The starting design was an antibody Fv modelled against a translation elongation factor EFTu-like domain-containing protein from the unclassified Parcubacteria group. All structures and binding outcomes here were computed, and none was measured.

Target: MNHQAEFEIQDVFYIEGRGVVVAGKLLSGELKPGMGTEINGKTSGVKSIEVFNRKADALRAGESAGILLSDVKKEDVSRGTILSF

Starting design: VH: EVQLQESGPSLVKPSQTLSLTCSVTGDSSTFRYWSWIRKFPGNKLEYMGYIFFNIETGYHPSLKSRISITRDTSKNQYYLQLNSVTTEDTATYYCASDYGVVWGAGTTVTVSS VL: DIVLTQSPATLSVTPGDSVSLSCRASQSVSSYLHWYQQKSHESPRLLIKYASTLLSGIPSRFSGSGSGTDFTLSINSVETEDFGMYFCQQASTKHVTFGGGTKLEIK

The predicted pose of the binder on its target:
Amino acid sequence: MNHQAEFEIQDVFYIEGRGVVVAGKLLSGELKPGMGTEINGKTSGVKSIEVFNRKADALRAGESAGILLSDVKKEDVSRGTILSF
Amino acid sequence: EVQLQESGPSLVKPSQTLSLTCSVTGDSSTFRYWSWIRKFPGNKLEYMGYIFFNIETGYHPSLKSRISITRDTSKNQYYLQLNSVTTEDTATYYCASDYGVVWGAGTTVTVSS
Amino acid sequence: DIVLTQSPATLSVTPGDSVSLSCRASQSVSSYLHWYQQKSHESPRLLIKYASTLLSGIPSRFSGSGSGTDFTLSINSVETEDFGMYFCQQASTKHVTFGGGTKLEIK
Repeated sequence: MNHQAEFEIQDVFYIEGRGVVVAGKLLSGELKPGMGTEINGKTSGVKSIEVFNRKADALRAGESAGILLSDVKKEDVSRGTILSF
Repeated sequence: EVQLQESGPSLVKPSQTLSLTCSVTGDSSTFRYWSWIRKFPGNKLEYMGYIFFNIETGYHPSLKSRISITRDTSKNQYYLQLNSVTTEDTATYYCASDYGVVWGAGTTVTVSS
Repeated sequence: DIVLTQSPATLSVTPGDSVSLSCRASQSVSSYLHWYQQKSHESPRLLIKYASTLLSGIPSRFSGSGSGTDFTLSINSVETEDFGMYFCQQASTKHVTFGGGTKLEIK
């Protein structure tokens, strides 16, 4: 498998008015807004990367963040899942 | 509306561990991290540390060796543990959402033998 | 470690006066500077976020300005309910710090 970034989901949140956030750690690669992943056969995109007190332009391996995902329901993601972008 | 309430002992002896609970009621889904802040006699505020979602903690450098912040999402509670307290830890302790969007009522803790 | 220096330490005024409270950072905090009010026997209350954004429910006589290292909280025509402590806070880094406070008191 070829992928640019791997993100481990440690918890899942729903933020009213904004959508689903997966909180966790980037295991490898570099993650940026606009990158996509496949969840249940549908493409989900990174809308924003939330770090302490601000949005980030990129997430590097070893760093933790909340990732706001597009086009996904909370029940479609779970703790322990590794998302490939 | 979100409300925060601290609970725990009001008196702790030197060298013991101070343990406080922050209970959150209302819709807290918009907050990303939770803070512990204390106010010393003389009106000095100190930011003690935070827990970001449930994936990262950060602590004041002077407290780093003896502080722990944890959460229990099933109970909607956050905890402060401060080990090896001295009289210099006498303060009013607050929990707060994010940097201080909503504050708890505060609980005064006296460290005395 | 980012040090916030608030001045003056105490400001004695008569209701109706207009005042400015200063907060100076030892290095740039961009606009990540927040202002809090704490009255006697109450918890701190957020007044101004991100240097200049007034929170809902805060009277319009309060305003904030500045960026980088020099910040001001202004109160136009102080009312008796405004007396108390005012703190600035920077949250530009994970090592969040507060200023020493300004006490606003009746002259």

Numbering runs sequentially along each chain, not by an antibody scheme. In CDR-H2, VH F52, F53 and I55 lay across the target's strands, including F13, V21, A23 and A65, while VH N54 hydrogen-bonded to target D11. Target F52, on a loop, was surrounded by VH Y33 and Y50 and VL K94 and V96. VH R32 formed a salt bridge with target E50, and the VL A91 backbone hydrogen-bonded to target N53.

## Mutant 1: VH D27S

VH D27, in CDR-H1, had no steady contact with the target. The binder bearing D27S was predicted to outperform the starting design and became the best design so far.

The serine grazed target E16, so removing a negative charge near that glutamate may have helped. VH F53 gained target I15 and framework VH R71 gained target F13, although other contacts went, including the hydrogen bond to target D11.

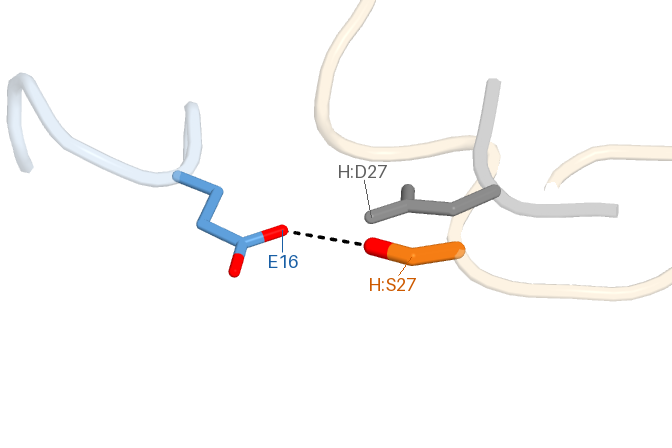
VH D27S beside target E16, with the old side chain gray, the new one orange and target residues blue. Throughout, dashed lines are the polar contacts of just the one model drawn; the discussion ignores those that don't recur across predictions.

## Mutant 2: VH Y50K/I55A and VL K94H

VH Y50 and VL K94 both rested against target F52, while VH I55 covered target A23, S64 and A65. It seemed from the model that this mutant would bind far less strongly than the best design so far.

It could not be placed reliably on the target. Losing an aromatic ring and shrinking a hydrophobic side chain plausibly weakened two patches at once, but no single swap could be blamed.

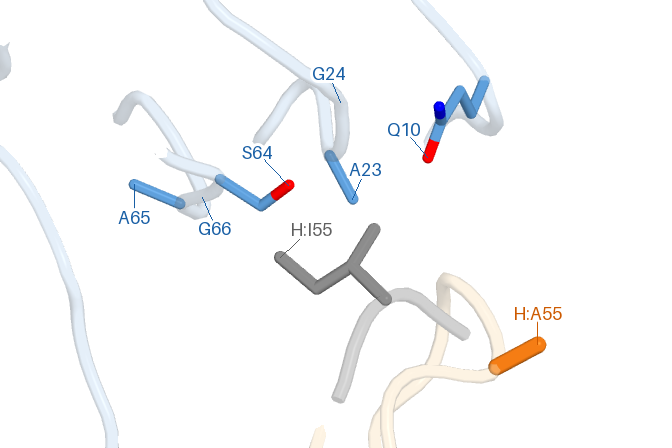
VH I55A, laid onto the earlier pose, near target A23, S64 and A65.

## Mutant 3: VH S27R

VH S27 only brushed target E16. The prediction was that S27R would leave affinity lower.

Arginine did form a salt bridge with E16, but VH F53 lost target I15 as CDR-H2 contacts shifted. The new charge pair may not have repaid that rearrangement. Serine fared better here than either charged residue.

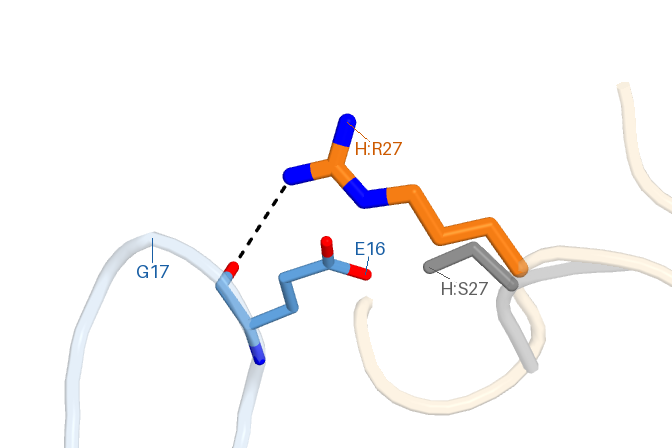
VH S27R near target E16 and G17, with the old binder laid onto the new pose.

## Mutant 4: VL K94I

VL K94, in CDR-L3, leaned on target F52. Adding K94I was expected to make binding weaker.

Isoleucine still met that ring, while VH R71 lost target F13. Lysine's long, flexible chain may fit better than a branched one, though the contacts gave no clear explanation.

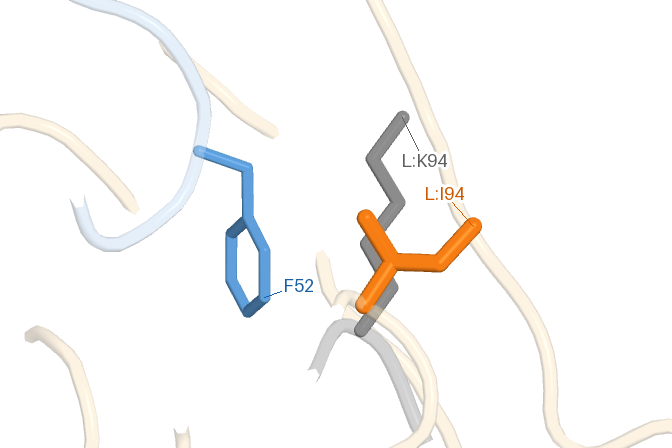
VL K94I beside target F52.

## Mutant 5: VH S29F

VH S29 hydrogen-bonded to the backbone of target Y14. The binder bearing S29F underperformed the best design so far in the prediction.

Phenylalanine only skimmed target Y14 and I15. It apparently traded a hydrogen bond for very little packing, and a restored bond between VH N54 and target D11 did not compensate.

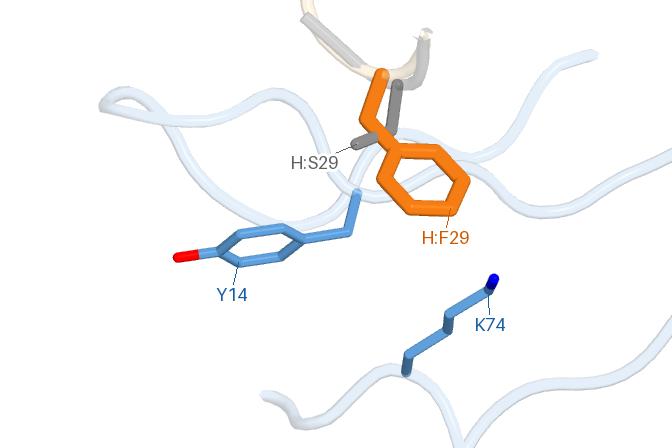
VH S29F with target Y14 and K74.

## Mutant 6: VH I55V

VH I55 sat on target A23, S64 and A65. The I55V mutant seemed likely, by calculation, to bind less strongly than the best design so far.

Valine kept A23 and S64 and touched target Q10, but no longer reached A65. Small target residues leave room to fill, and isoleucine's extra carbon probably filled it better.

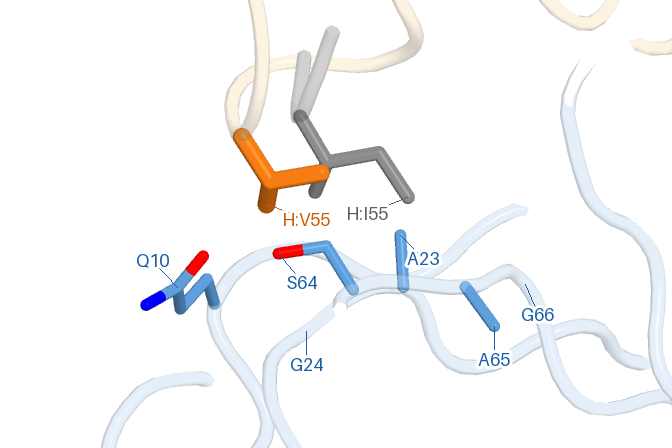
VH I55V against target Q10, A23, S64 and A65.

## Mutant 7: VL T93V

VL T93 made only glancing contact with target F52 and N53. T93V left predicted affinity about where it was, and the swap was not kept.

Valine had no lasting target contact, suggesting that threonine's hydroxyl had contributed little.

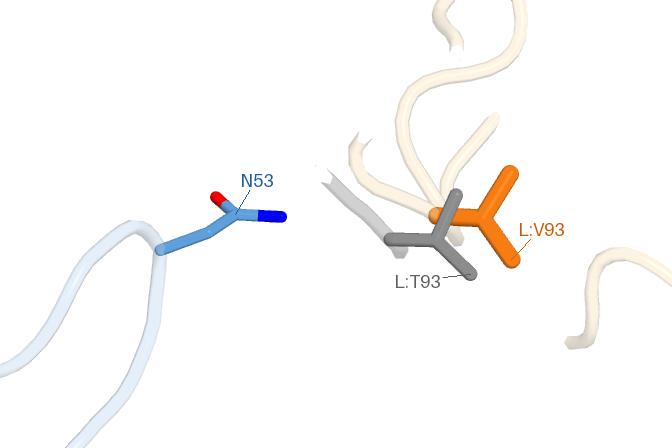
VL T93V near target N53.

## Mutant 8: VL S92D

VL S92 lightly touched target N53. Adding S92D was predicted to make binding tighter, and this became the best design so far.

Aspartate formed a salt bridge with target R54, with backbone hydrogen bonds to target N53 and R54. VL Y32 also settled against R54, and VH N54 against target F13. The charge pair probably helped secure this loop against the light chain.

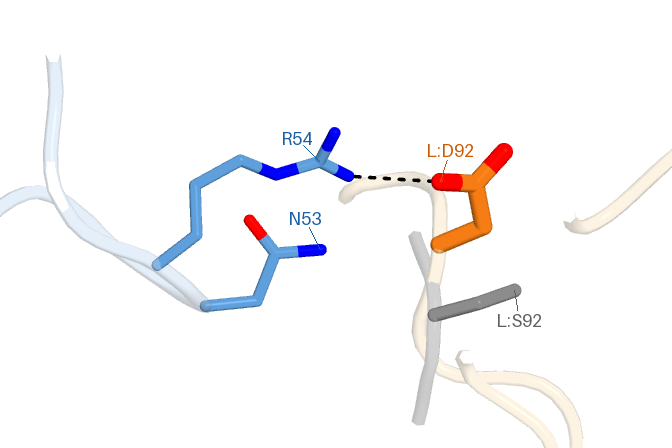
VL S92D with target N53 and R54.

## Mutant 9: VH N54K and VL A91Y/D92N

VH N54 lay against target D11 and F13. VL A91 and D92 made backbone hydrogen bonds to the target's N53–R54 stretch, and D92 also paired with the charge of R54. This combination was computed to perform far below the best design so far.

No dependable pose emerged. Asparagine could not keep the salt bridge, and the larger residues may have crowded their sites, but this mutant could not separate those effects.

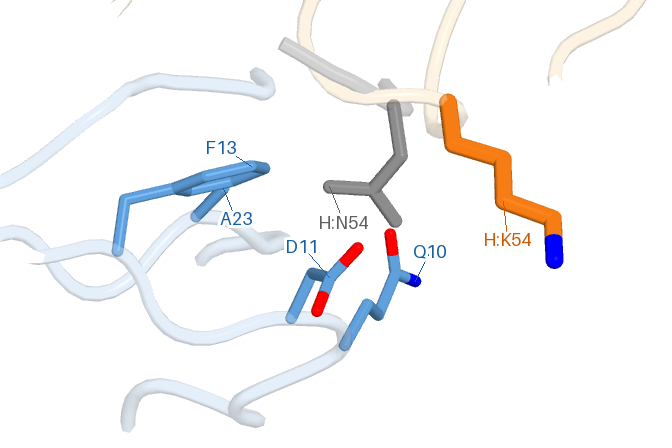
VH N54K near target Q10, D11, F13 and A23.

## Mutant 10: VH T30S/Y33W/D98E

VH T30 rested on target E16 and VH Y33 on target F52, while VH D98, in CDR-H3, had no steady target contact. The model suggested that this mutant would bind more strongly, making it the best design so far, with all three swaps carried forward.

VH W33 spanned target F52 and N53, VH S30 grazed target I15 and E16, and VH E98 still made no regular contact. Tryptophan's broader ring was a plausible contributor, but no swap was tested alone.

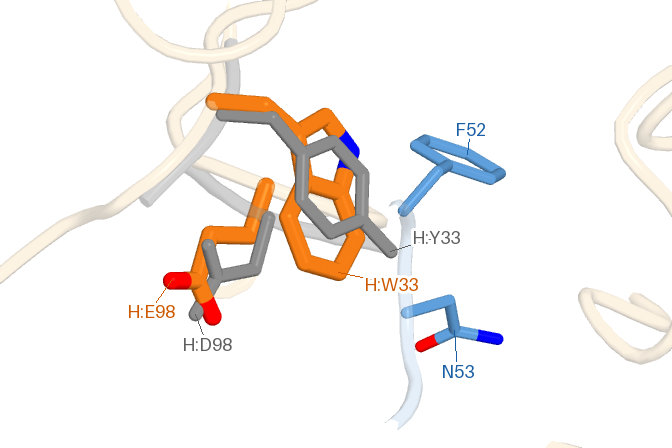
VH Y33W and D98E, with target F52 and N53.

## Mutant 11: VL A91F

VL A91 hydrogen-bonded through its backbone to target N53. With A91F, predicted affinity came out lower.

The bond survived, but the ring found no new packing on the target. The contacts did not explain the loss, though the added bulk may have been hard to accommodate.

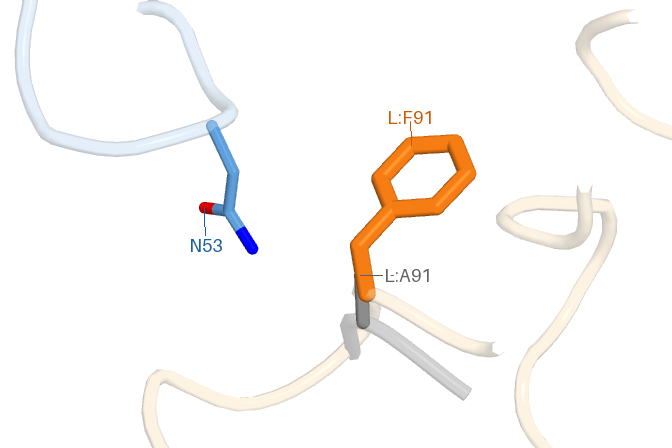
VL A91F beside target N53.

## Mutant 12: VH Y50W

VH Y50 was one of the side chains enclosing target F52. Adding Y50W was expected to make little difference to binding, so tyrosine stayed.

Tryptophan met the same ring, while VL K94 lost it and VH F53 lost target G66. Either aromatic seemed to serve, with no net gain from the larger one.

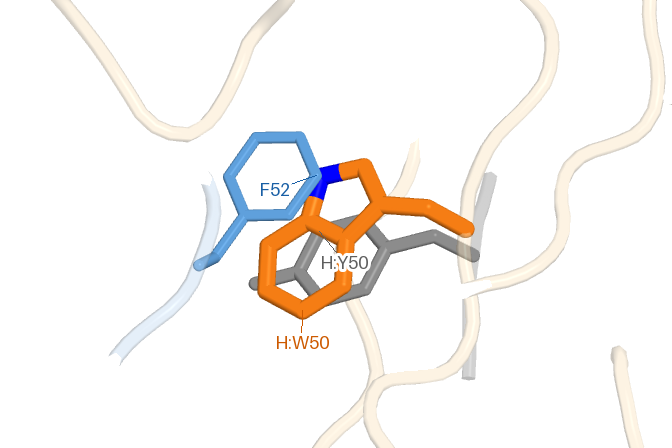
VH Y50W against target F52.

## Mutant 13: VH N54K

VH N54 now packed against target F13. The binder bearing N54K alone was predicted to underperform the best design so far by a wide margin.

Lysine lost F13 and only brushed target D11, forming no salt bridge. A nearby opposite charge was apparently no substitute for a compact fit. This swap could also have accounted for much of the drop in mutant 9.

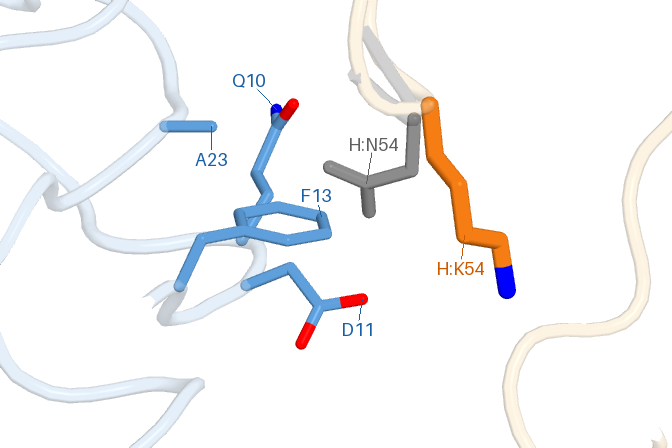
VH N54K with target D11 and F13.

## Mutant 14: VH W33R

VH W33 covered target F52 and N53. It seemed from the modelling that the W33R mutant would bind less strongly than the best design so far.

Arginine kept F52 but lost N53. A broad aromatic face probably suits this uncharged pair better than a flexible, charged chain does.

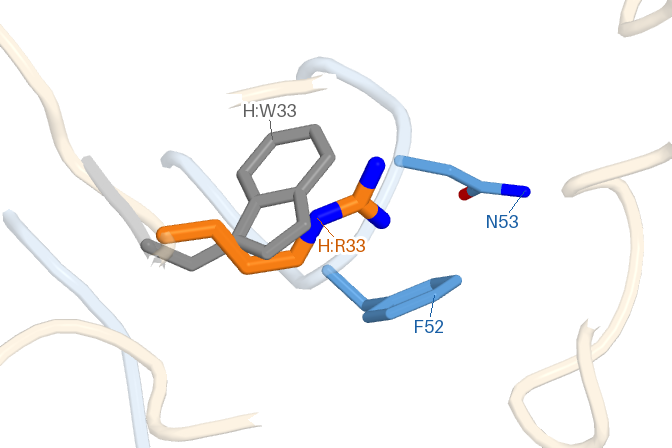
VH W33R beside target F52 and N53.

## Mutant 15: VH N54L/E56F and VL D92Y

VH N54 contacted target F13, VH E56 just reached target F52, and VL D92 held the salt bridge to target R54. Together, the swaps left computed affinity far lower.

VH L54 kept F13. VH F56 moved onto target A23, G24, S64 and A65, while VH I55 lost the last two. VL Y92 made backbone hydrogen bonds but no salt bridge. Displacing I55 and losing the charge pair were both plausible costs, though neither was isolated.

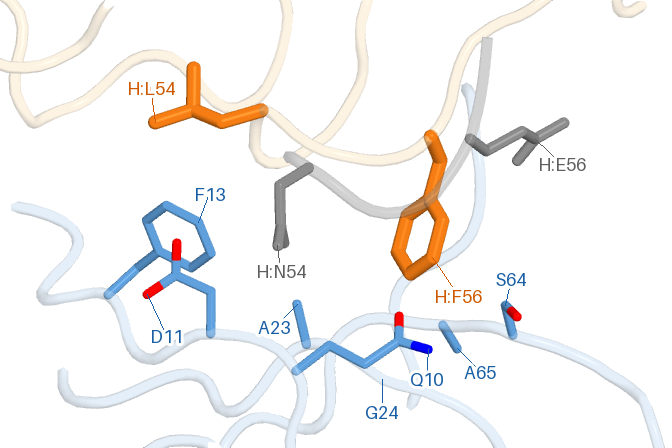
VH E56F and N54L, with target F13, A23, G24, S64 and A65.

## Mutant 16: VH I55L and VL Y32L/D92E

VH I55 packed against target Q10, A23, S64 and A65. VL Y32 lay on target N53 and R54, and VL D92 paired with R54. Adding these swaps was predicted to make binding much weaker.

The model found no convincing placement. I55L and D92E look conservative, but they alter branching and reach, and Y32L removes a ring. Any of these could have mattered.

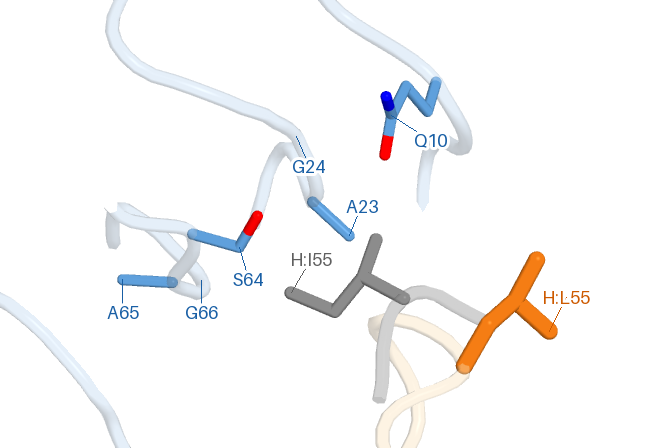
VH I55L near target Q10, A23, S64 and A65.

## Mutant 17: VH S30G

VH S30 had only faint contact with target I15 and E16. The binder bearing S30G was predicted to perform like the best design so far, and serine was retained.

Glycine still grazed I15, suggesting that the serine side chain added little.

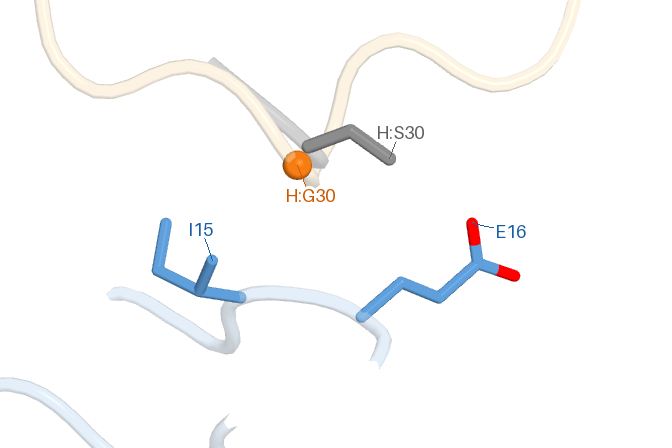
VH S30G near target I15 and E16.

## What the predictions favor

The best design overall was mutant 10, carrying VH D27S/T30S/Y33W/D98E and VL S92D. It was predicted to bind far better than the start, with a confidently modelled interface.

Final design: VH: EVQLQESGPSLVKPSQTLSLTCSVTGSSSSFRWWSWIRKFPGNKLEYMGYIFFNIETGYHPSLKSRISITRDTSKNQYYLQLNSVTTEDTATYYCASEYGVVWGAGTTVTVSS VL: DIVLTQSPATLSVTPGDSVSLSCRASQSVSSYLHWYQQKSHESPRLLIKYASTLLSGIPSRFSGSGSGTDFTLSINSVETEDFGMYFCQQADTKHVTFGGGTKLEIK

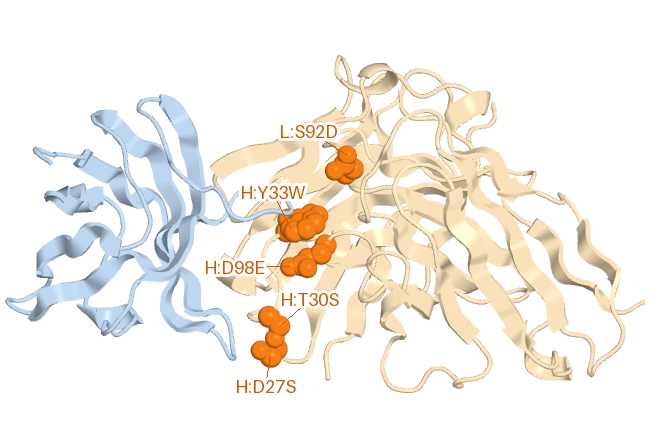
The whole final complex, with the target pale blue, the binder pale orange and side chains that differ from the start as orange spheres.

On the target's strands, the predictions favor close hydrophobic packing: VH F53 over target F13, I15, V21, A23 and G66, and isoleucine at VH 55 over target Q10, A23, S64 and A65. Beside target F13, they favor a compact asparagine at VH 54. VH F52 on target E50–F52 and the salt bridge from VH R32 to target E50 also contributed contacts, but those positions, like VH F53, were never varied.

Around the target's F52–R54 loop, they favor aromatics at VH 33 and 50, lysine at VL 94, a small residue at VL 91, and aspartate at VL 92 to pair with target R54, with VL Y32 alongside. Near target Y14–E16, they favor small polar serines at VH 27 and 29. VH 30 and VL 93 tolerated the modest changes tried.

They argue against shortening VH 55, placing phenylalanine at VH 29 or VL 91, and putting long positive side chains at VH 27, 33 or 54, even where an acidic target residue lies close by.